# Antibody Fv design against a Catenuloplanes anti-sigma B factor antagonist

Target, the anti-sigma B factor antagonist from Catenuloplanes: MPTTRILTRDGPACLEAVGEFDRDNHHEIAAAVRHAISRGHPHITLDLRGVTYLDASAVRTLMACRYLALAHGGGLRVLHANGVVAFVLDATGAGAALSWNG

Starting Fv, numbered sequentially along each chain: VH: QVQLVQSGAEVKKPGSSVKVSCKASGGTLSMYLVGWVRQAPGQGLEWVGSVLPAIGKTNYARKFQGRVTITADKSSNIAYMELTSLRFEDTAVYYCARVDPFRILFEDDDDEDSIAVWGQGTTVTVSS VL: QSALTQPPSASGSPGQSVTISCTGTYNDVGLLDYVSWYQQHAGKVPKLMIFEVSKRPSGVPDRFSGSKSGNTASLTVSGLQAEDEADYYCSSIDFLFLRWVFGGGTKLTVL

The two are predicted to dock like this:
Amino acid sequence: MPTTRILTRDGPACLEAVGEFDRDNHHEIAAAVRHAISRGHPHITLDLRGVTYLDASAVRTLMACRYLALAHGGGLRVLHANGVVAFVLDATGAGAALSWNG
Amino acid sequence: QVQLVQSGAEVKKPGSSVKVSCKASGGTLSMYLVGWVRQAPGQGLEWVGSVLPAIGKTNYARKFQGRVTITADKSSNIAYMELTSLRFEDTAVYYCARVDPFRILFEDDDDEDSIAVWGQGTTVTVSS
Amino acid sequence: QSALTQPPSASGSPGQSVTISCTGTYNDVGLLDYVSWYQQHAGKVPKLMIFEVSKRPSGVPDRFSGSKSGNTASLTVSGLQAEDEADYYCSSIDFLFLRWVFGGGTKLTVL
Repeated sequence: MPTTRILTRDGPACLEAVGEFDRDNHHEIAAAVRHAISRGHPHITLDLRGVTYLDASAVRTLMACRYLALAHGGGLRVLHANGVVAFVLDATGAGAALSWNG
Repeated sequence: QVQLVQSGAEVKKPGSSVKVSCKASGGTLSMYLVGWVRQAPGQGLEWVGSVLPAIGKTNYARKFQGRVTITADKSSNIAYMELTSLRFEDTAVYYCARVDPFRILFEDDDDEDSIAVWGQGTTVTVSS
Repeated sequence: QSALTQPPSASGSPGQSVTISCTGTYNDVGLLDYVSWYQQHAGKVPKLMIFEVSKRPSGVPDRFSGSKSGNTASLTVSGLQAEDEADYYCSSIDFLFLRWVFGGGTKLTVL
């Protein structure tokens, strides 16, 4: 089984990330977000419950995804970041920026 | 081809303010990061601040916080930089440039999208 | 203080190669491949020579090349010509903060 994957749950813009995300695979998040936007669903929820590792490159990808969704009239909202992932989001300052302003 | 055309040279007194414009033609600013970069005589390039017009988000270099306001009008395709409380050391050429902030999301797309485009520069001279 | 450190000068004779370094933090240089190089002749606007570490825009000669190792990016100018005499700046973008950082610049002299 791959160490990372993105799943669609409960609708085309309700995404769940599973595994470790870093420099080598953060583009998988970007691809899923771009796909949702391209199909007319720029209001994106990304569930991080299954994410076990998130580095600074993945955080930057999440921020770029949020800005892209906002630019298309939507937004990106992150859910269920726990443990070390929540710590990384807080330490980088991205946690506040990724909380839910549309 | 995209071109960025800036407003003309300005001569200002200390304590006054200046507002420089940057208009895109042949392309748009809305989906790009628009950065303002200055160069004092004999000095290097120095970032002043940026705006992402699509969402109105700005960030300013610490040195300019409190004195600079950067805005963009998406409908007219113009970005602005206003610098207040001018000092003699603010004498510089001020450039606008646009750069693709989304390149990280489109790694196998056309590489030409990430090419920065620069305006011609606006000389601001602060003198008595 | 500049986020990216470059030597203040570099020199070479016509036909030789010169390499200019650009050192920053892991977040500015090592983490992602968004280092660019600009050439600036006196009185002119900066011209993009290299983007995404090693890519050349259309119209830039292949004697200009870029690379990165760890937290140091490098611009190499081979087959040095008189018109290569200019100031060279490295640059990167931090998408977390939407900030655009520059090196202090390197004056390249062709002897």

All structures and binding changes here are computed predictions, not laboratory measurements.

Design 1. Light-chain L32→E (CDR-L1) replaces a leucine lying against target S57 and R60, and light-chain F95→W (CDR-L3) enlarges a ring that grazes target Y67. Predicted binding is essentially unchanged, so the starting Fv remains the working design. E32 only brushes R60, forming no salt bridge, and W95 reaches Y67 no better than the phenylalanine did.

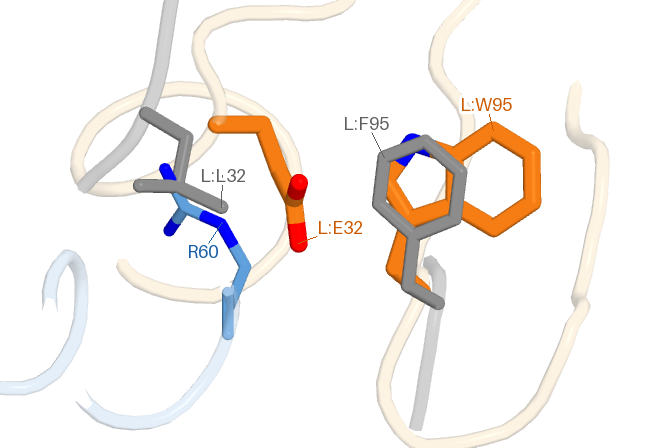
Light-chain L32→E and F95→W with target R60, the old binder overlaid on the new pose; old side chains are gray, new ones orange and target residues blue. Here and below, any dashes link polar atoms that lie close in one sampled model; the description keeps to bonds found in a majority of the models.

Design 2. Light-chain V29→G (CDR-L1) and I93→L (CDR-L3) change residues with no consistent target contact. Predicted binding is improved, and this becomes the working design. Neither new residue engages the target, but heavy-chain I104 now meets target A64, while CDR-L1 loses its backbone hydrogen bonds to target R23. The effect is probably indirect, perhaps through loop shape.

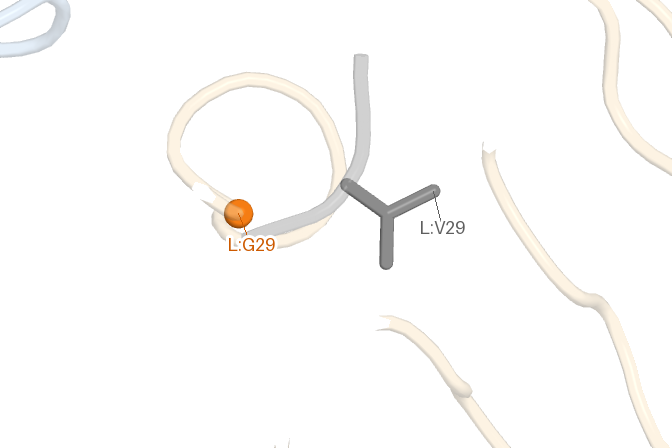
Light-chain V29→G, the old binder overlaid on the new pose, with no target residue near enough to draw.

Design 3. Heavy-chain L105→I (CDR-H3) alters a leucine nestled among target A30, A64, C65 and L68, with a backbone hydrogen bond to target R34. It comes with light-chain Y34→F (CDR-L1), whose tyrosine skims target H26 and R60. The pair is predicted to bind worse and is dropped. F34 settles against target H26, S57 and R60, but I105 keeps only glancing contacts. Isoleucine branches nearer the backbone and may fit this hydrophobic patch poorly.

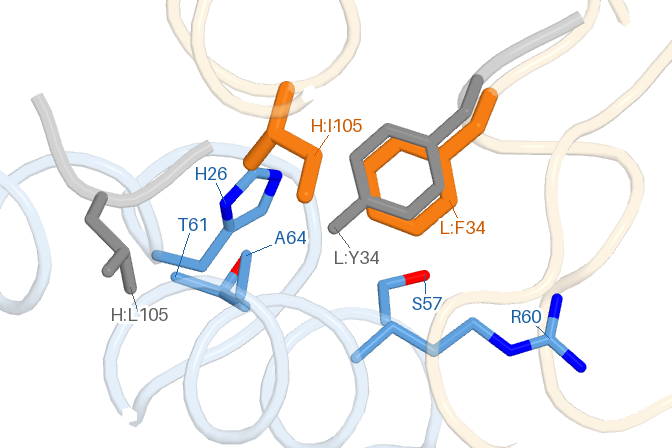
Heavy-chain L105→I and light-chain Y34→F with target H26, S57, R60, T61 and A64, the old binder overlaid on the new pose.

Design 4. In CDR-L3, light-chain D94→L removes a salt bridge to target R60, and light-chain F97→L replaces a ring that just reaches target T92. Predicted affinity is much lower, and neither mutation is kept. Neither leucine holds a contact, and the Fv repositions, with heavy-chain M31 and I55 leaving target A71. Losing R60's charge partner without a substitute may contribute.

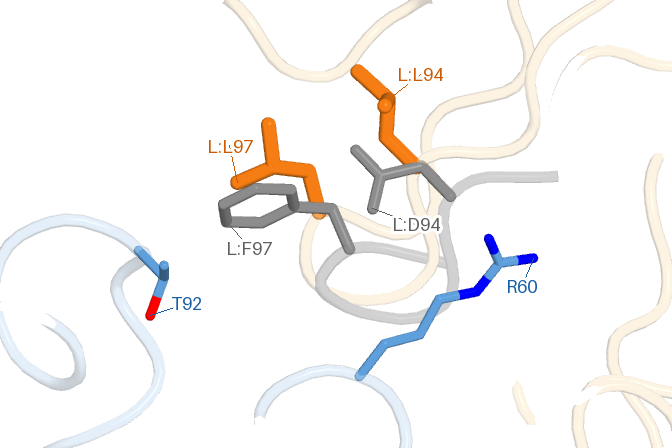
Light-chain D94→L and F97→L with target R60 and T92.

Design 5. Heavy-chain F106→Y (CDR-H3) adds a hydroxyl to a ring resting on target R34, and light-chain Y34→L replaces the tyrosine skimming target H26 and R60. This Fv is predicted to bind better and becomes the working design. Y106 stays on R34, while the contacts around R60 reorganize. Light-chain L34 and heavy-chain I104 press against it, the light-chain G30 backbone hydrogen-bonds to it, and light-chain D33 takes over the salt bridge from D94. Enclosing the arginine this way plausibly explains the gain, though neither mutation is isolated.

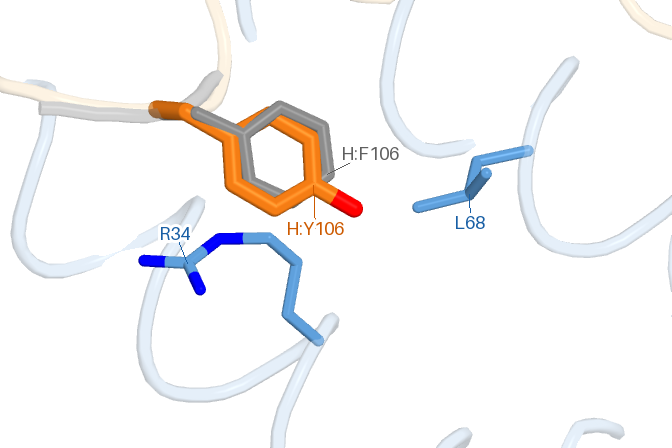
Heavy-chain F106→Y with target R34 and L68.

Design 6. Heavy-chain F102→V (CDR-H3) shrinks a ring lying across target Y67 and L68, and light-chain L34→D puts an acid where leucine flanks target R60. Predicted binding is sharply reduced, so the working design stands. D34 forms a salt bridge with R60, but heavy-chain I104 leaves that arginine, and V102 touches only target A64. The added charge pair apparently cannot make up for the lost hydrophobic contact.

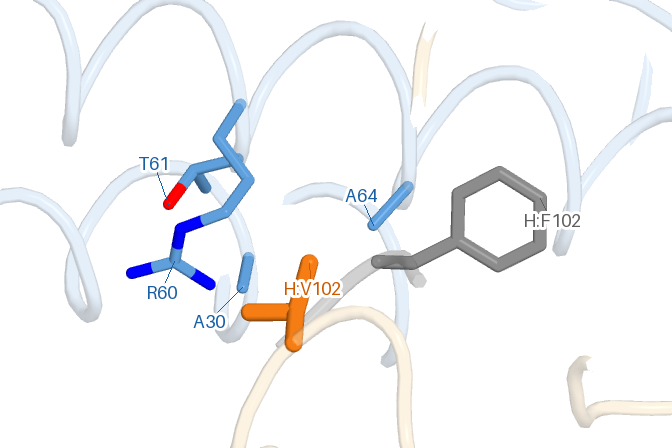
Heavy-chain F102→V with target A30, R60, T61 and A64, the old binder overlaid on the new pose.

Design 7. Heavy-chain F102→R puts a charge at the contact with target Y67 and L68. Light-chain F95→Y alters a residue that now lies against target R60 and A64 and makes a backbone hydrogen bond to Y67. Predicted affinity is far lower, and both are discarded. R102 still reaches Y67 and L68, and Y95 keeps its side-chain contacts but loses the hydrogen bond. That loss, or the cost of placing polar groups on a largely nonpolar surface, may be responsible.

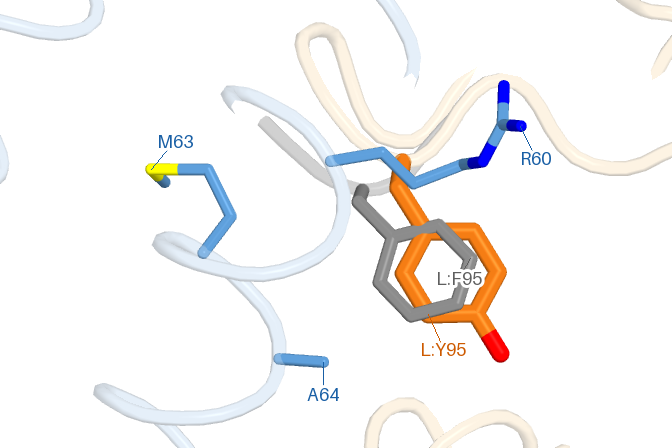
Light-chain F95→Y with target R60, M63 and A64.

Design 8. Heavy-chain I55→R (CDR-H2) replaces an isoleucine covering target L70 and A71, and light-chain D33→E (CDR-L1) lengthens the acid paired with target R60. The result is predicted to bind much worse and is set aside. R55 keeps L70 and hydrogen-bonds to the target G74 backbone, but gives up A71. E33 trades the salt bridge for a hydrogen bond to target S57, suggesting that reach matters here as well as charge.

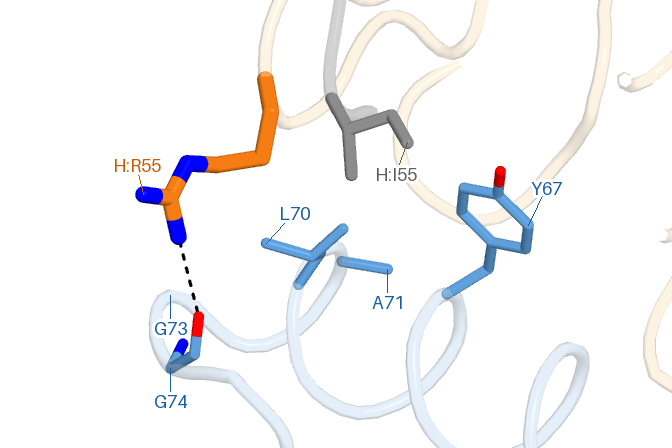
Heavy-chain I55→R with target Y67, L70, A71, G73 and G74.

Design 9. Heavy-chain I104→D (CDR-H3) replaces a side chain in contact with target R60 and A64, and light-chain L98→P (CDR-L3) replaces one leaning on target Y67. Predicted binding is reduced, and the working design is retained. D104 merely grazes target H26 rather than pairing with R60. P98 makes no lasting contact, and heavy-chain F102 also comes off Y67. Losing nonpolar cover at both sites is the likely cost.

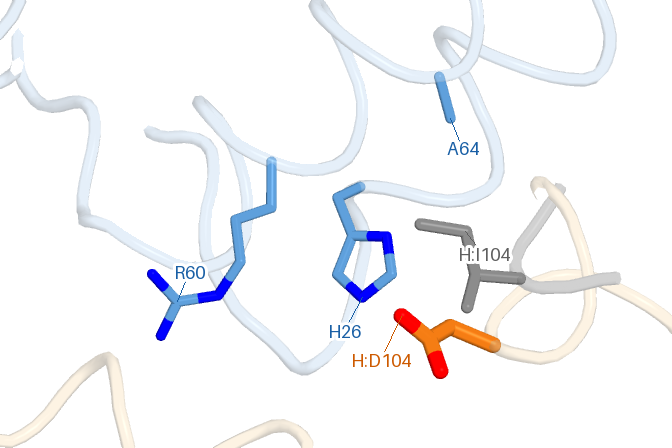
Heavy-chain I104→D with target H26, R60 and A64.

Design 10. Heavy-chain K57→Q (CDR-H2) replaces a lysine lying along target Y67, and light-chain W100→L (CDR-L3) replaces a tryptophan with no regular target contact. Predicted affinity is higher, making this the working design. Q57 only brushes target R66 and Y67, and L100 stays clear of the target. Heavy-chain L105 loses target T61 and light-chain L96 loses target M63, so the contacts do not explain the gain.

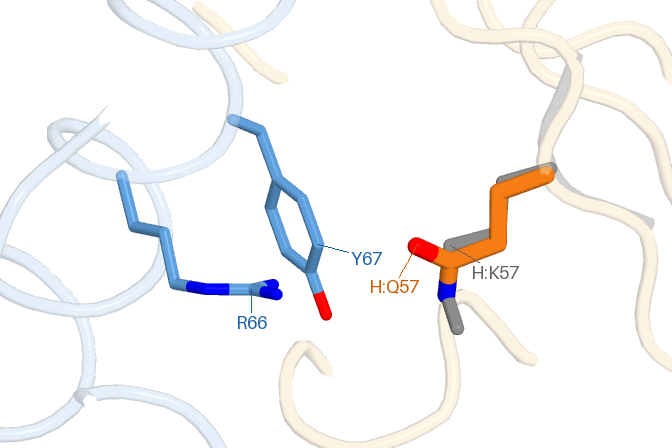
Heavy-chain K57→Q with target R66 and Y67.

Design 11. Heavy-chain L105→D puts an acid into the patch formed by target A30, A64, C65 and L68, and light-chain L34→R swaps the leucine beside target R60 for a base. Predicted binding is greatly reduced, and neither is carried forward. D105 forms a salt bridge with target R34 but abandons the patch, while the new light-chain arginine leaves R60, possibly repelled. Again, a new salt bridge seems a poor exchange for hydrophobic contact.

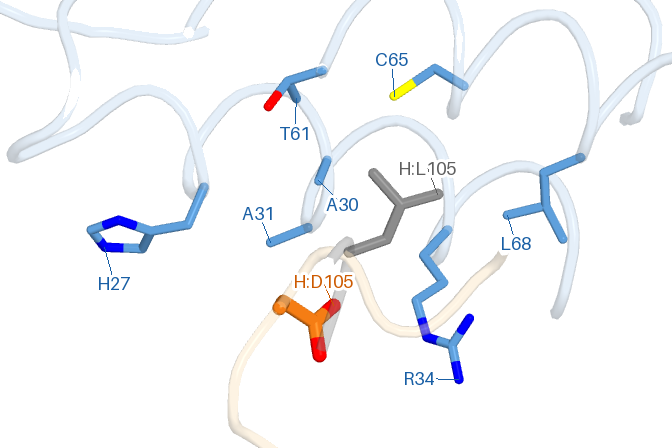
Heavy-chain L105→D with target H27, A30, A31, R34, T61, C65 and L68.

Design 12. Heavy-chain L105→W enlarges the residue in that same patch, and heavy-chain Y106→D replaces the ring on target R34. The pair is predicted to bind far worse and is not kept. W105 touches target A30, R34, A64 and L68 but loses C65 and the backbone hydrogen bond, and D106 hardly reaches R34. Heavy-chain I104 also leaves target R60 and A64, so the bulkier tryptophan may be displacing the loop.

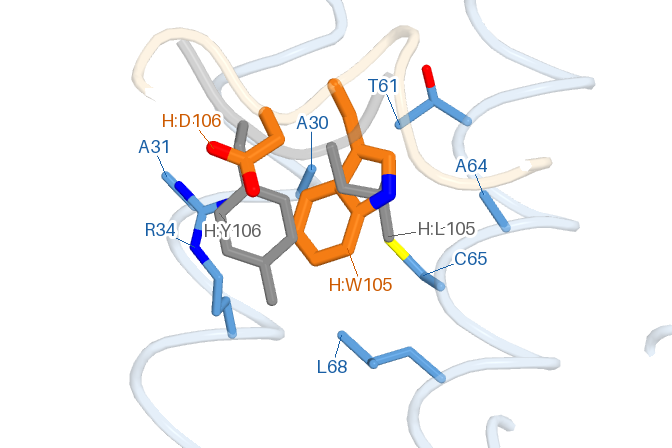
Heavy-chain L105→W and Y106→D with target A30, A31, R34, T61, A64, C65 and L68.

Design 13. Heavy-chain Q57→A trims a side chain in light contact with target R66 and Y67, and light-chain L98→P again replaces the leucine on Y67. Predicted affinity is lower, so the working design stays. A57 falls out of contact. P98 does touch Y67 this time, but light-chain F95 loses its backbone hydrogen bond there and light-chain L34 leaves target R60. Proline may distort CDR-L3, although it is never tested alone.

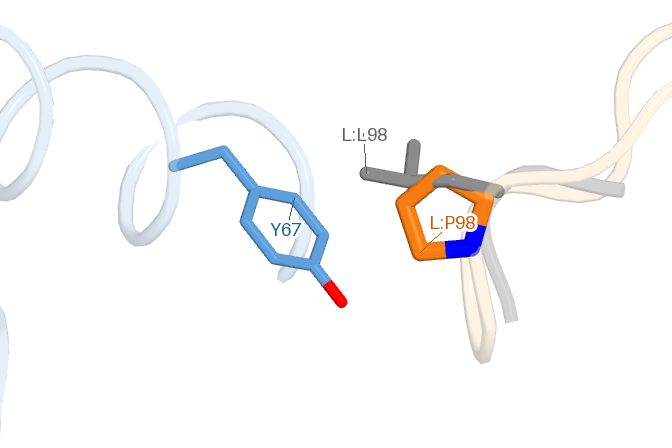
Light-chain L98→P with target Y67.

Design 14. Light-chain L34→V shortens the side chain against target R60, and light-chain F97→R replaces a ring at the fringe of target Y67. Predicted binding is about the same, and the working design keeps its place. V34 maintains the R60 contact, and R97 remains peripheral. A smaller aliphatic residue seems adequate at 34, and 97 appears to tolerate a charge.

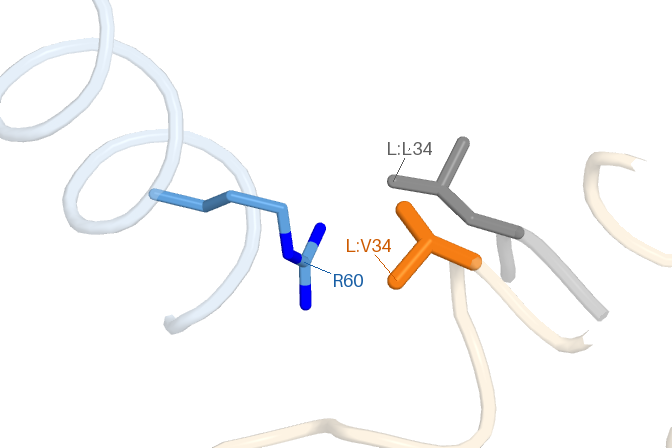
Light-chain L34→V with target R60.

Design 15. Heavy-chain L105→T puts a small polar residue in the target's A30, A64, C65 and L68 patch, and heavy-chain Y106→D again removes the ring from target R34. Predicted binding is severely reduced, and both are dropped. T105 holds no contact, D106 only skims R34, and the Fv sits differently on the target. Heavy-chain I104 loses target R60 and heavy-chain E107 loses its hydrogen bond to target H27, suggesting that positions 105 and 106 together anchor CDR-H3.

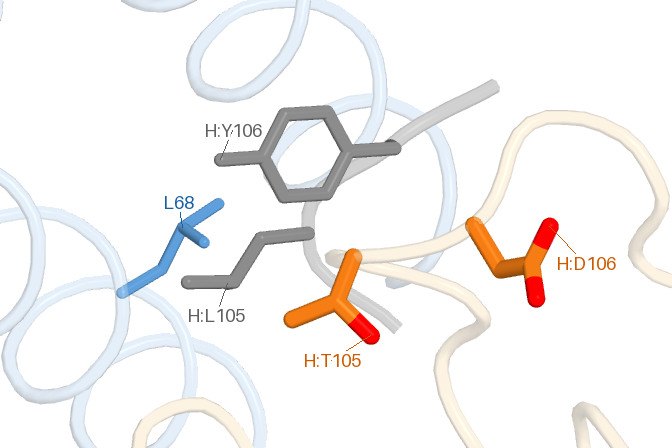
Heavy-chain L105→T and Y106→D with target L68, the old binder overlaid on the new pose.

Design 16. Heavy-chain I104→T changes the residue against target R60 and A64, and heavy-chain Y106→F restores the original ring at target R34. This Fv is predicted to bind much worse, leaving the working design in place. T104 gives up R60 and A64 for a backbone hydrogen bond to target H27. F106 spreads over target A30, A31 and R34, while heavy-chain L105 loses target L68 and its hydrogen bond to R34. Since earlier working designs carried F106, the polar threonine is the likelier cause.

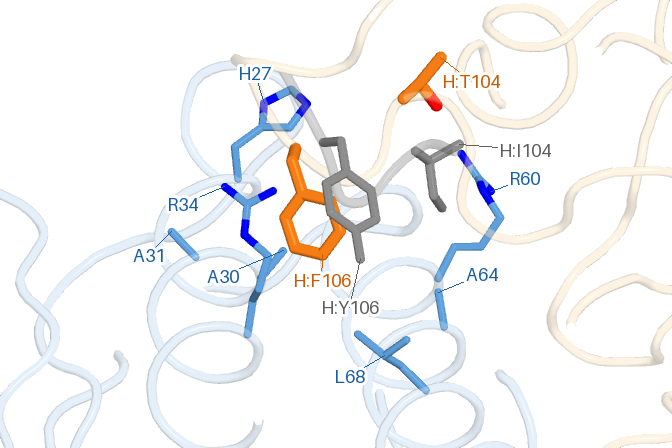
Heavy-chain Y106→F and I104→T with target H27, A30, A31, R34, R60, A64 and L68.

Design 17. Light-chain D33→Y replaces the acid paired with target R60. Light-chain L96→F (CDR-L3) enlarges a residue that touches target G93 and makes a backbone hydrogen bond to target Y67. Predicted affinity is lower, and the pair is not adopted. F96 keeps that bond and reaches target V59, M63, T92 and A94. Y33 lies against R60 and hydrogen-bonds to target H26, but light-chain L34 loses R60. As in design 8, the missing salt bridge may outweigh the new contacts.

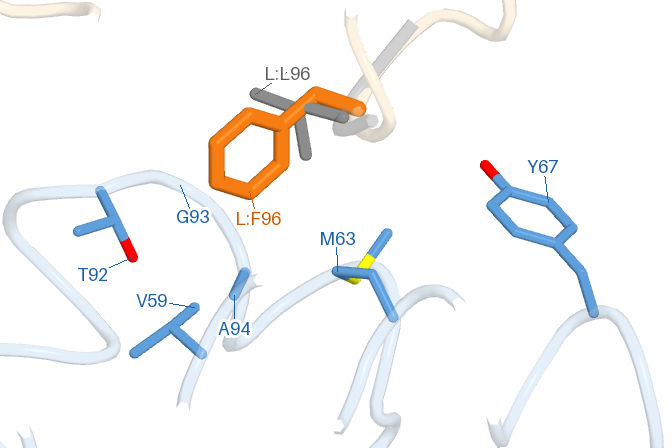
Light-chain L96→F with target V59, M63, Y67, T92, G93 and A94.

Design 10 is the best overall, with a confidently modelled interface and predicted binding far better than the starting Fv's. It carries heavy-chain K57→Q and F106→Y, and light-chain V29→G, Y34→L, I93→L and W100→L.

Final Fv: VH: QVQLVQSGAEVKKPGSSVKVSCKASGGTLSMYLVGWVRQAPGQGLEWVGSVLPAIGQTNYARKFQGRVTITADKSSNIAYMELTSLRFEDTAVYYCARVDPFRILYEDDDDEDSIAVWGQGTTVTVSS VL: QSALTQPPSASGSPGQSVTISCTGTYNDGGLLDLVSWYQQHAGKVPKLMIFEVSKRPSGVPDRFSGSKSGNTASLTVSGLQAEDEADYYCSSLDFLFLRLVFGGGTKLTVL

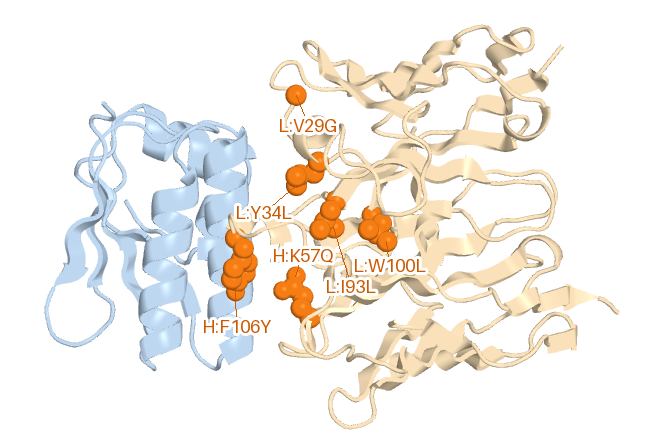
The final complex, with the target pale blue, the binder pale orange and side chains that differ from the start as orange spheres.

The predictions favor a largely hydrophobic grip on the target's helices, though paired mutations make each position's role an inference. CDR-H3 supplies much of it: heavy-chain F102 on target Y67 and L68, I104 on target R60 and A64, leucine specifically at 105 among target A30, A64, C65 and L68, and an aromatic ring at 106 on target R34. Heavy-chain I55 covers target L70 and A71, while light-chain L98 and the backbone of light-chain F95 and L96 hold target Y67. Target R60 is best served by an aspartate, finally light-chain D33, with leucine or valine alongside at light-chain 34.

The predictions disfavor charged or small polar residues at these hydrophobic positions, even where a salt bridge forms, as well as glutamate or tyrosine at light-chain 33 and proline at light-chain 98. Residues with little direct contact, such as light-chain 29, 93 and 100 and heavy-chain 57, are worth varying, since mutations there accompany higher predicted affinity.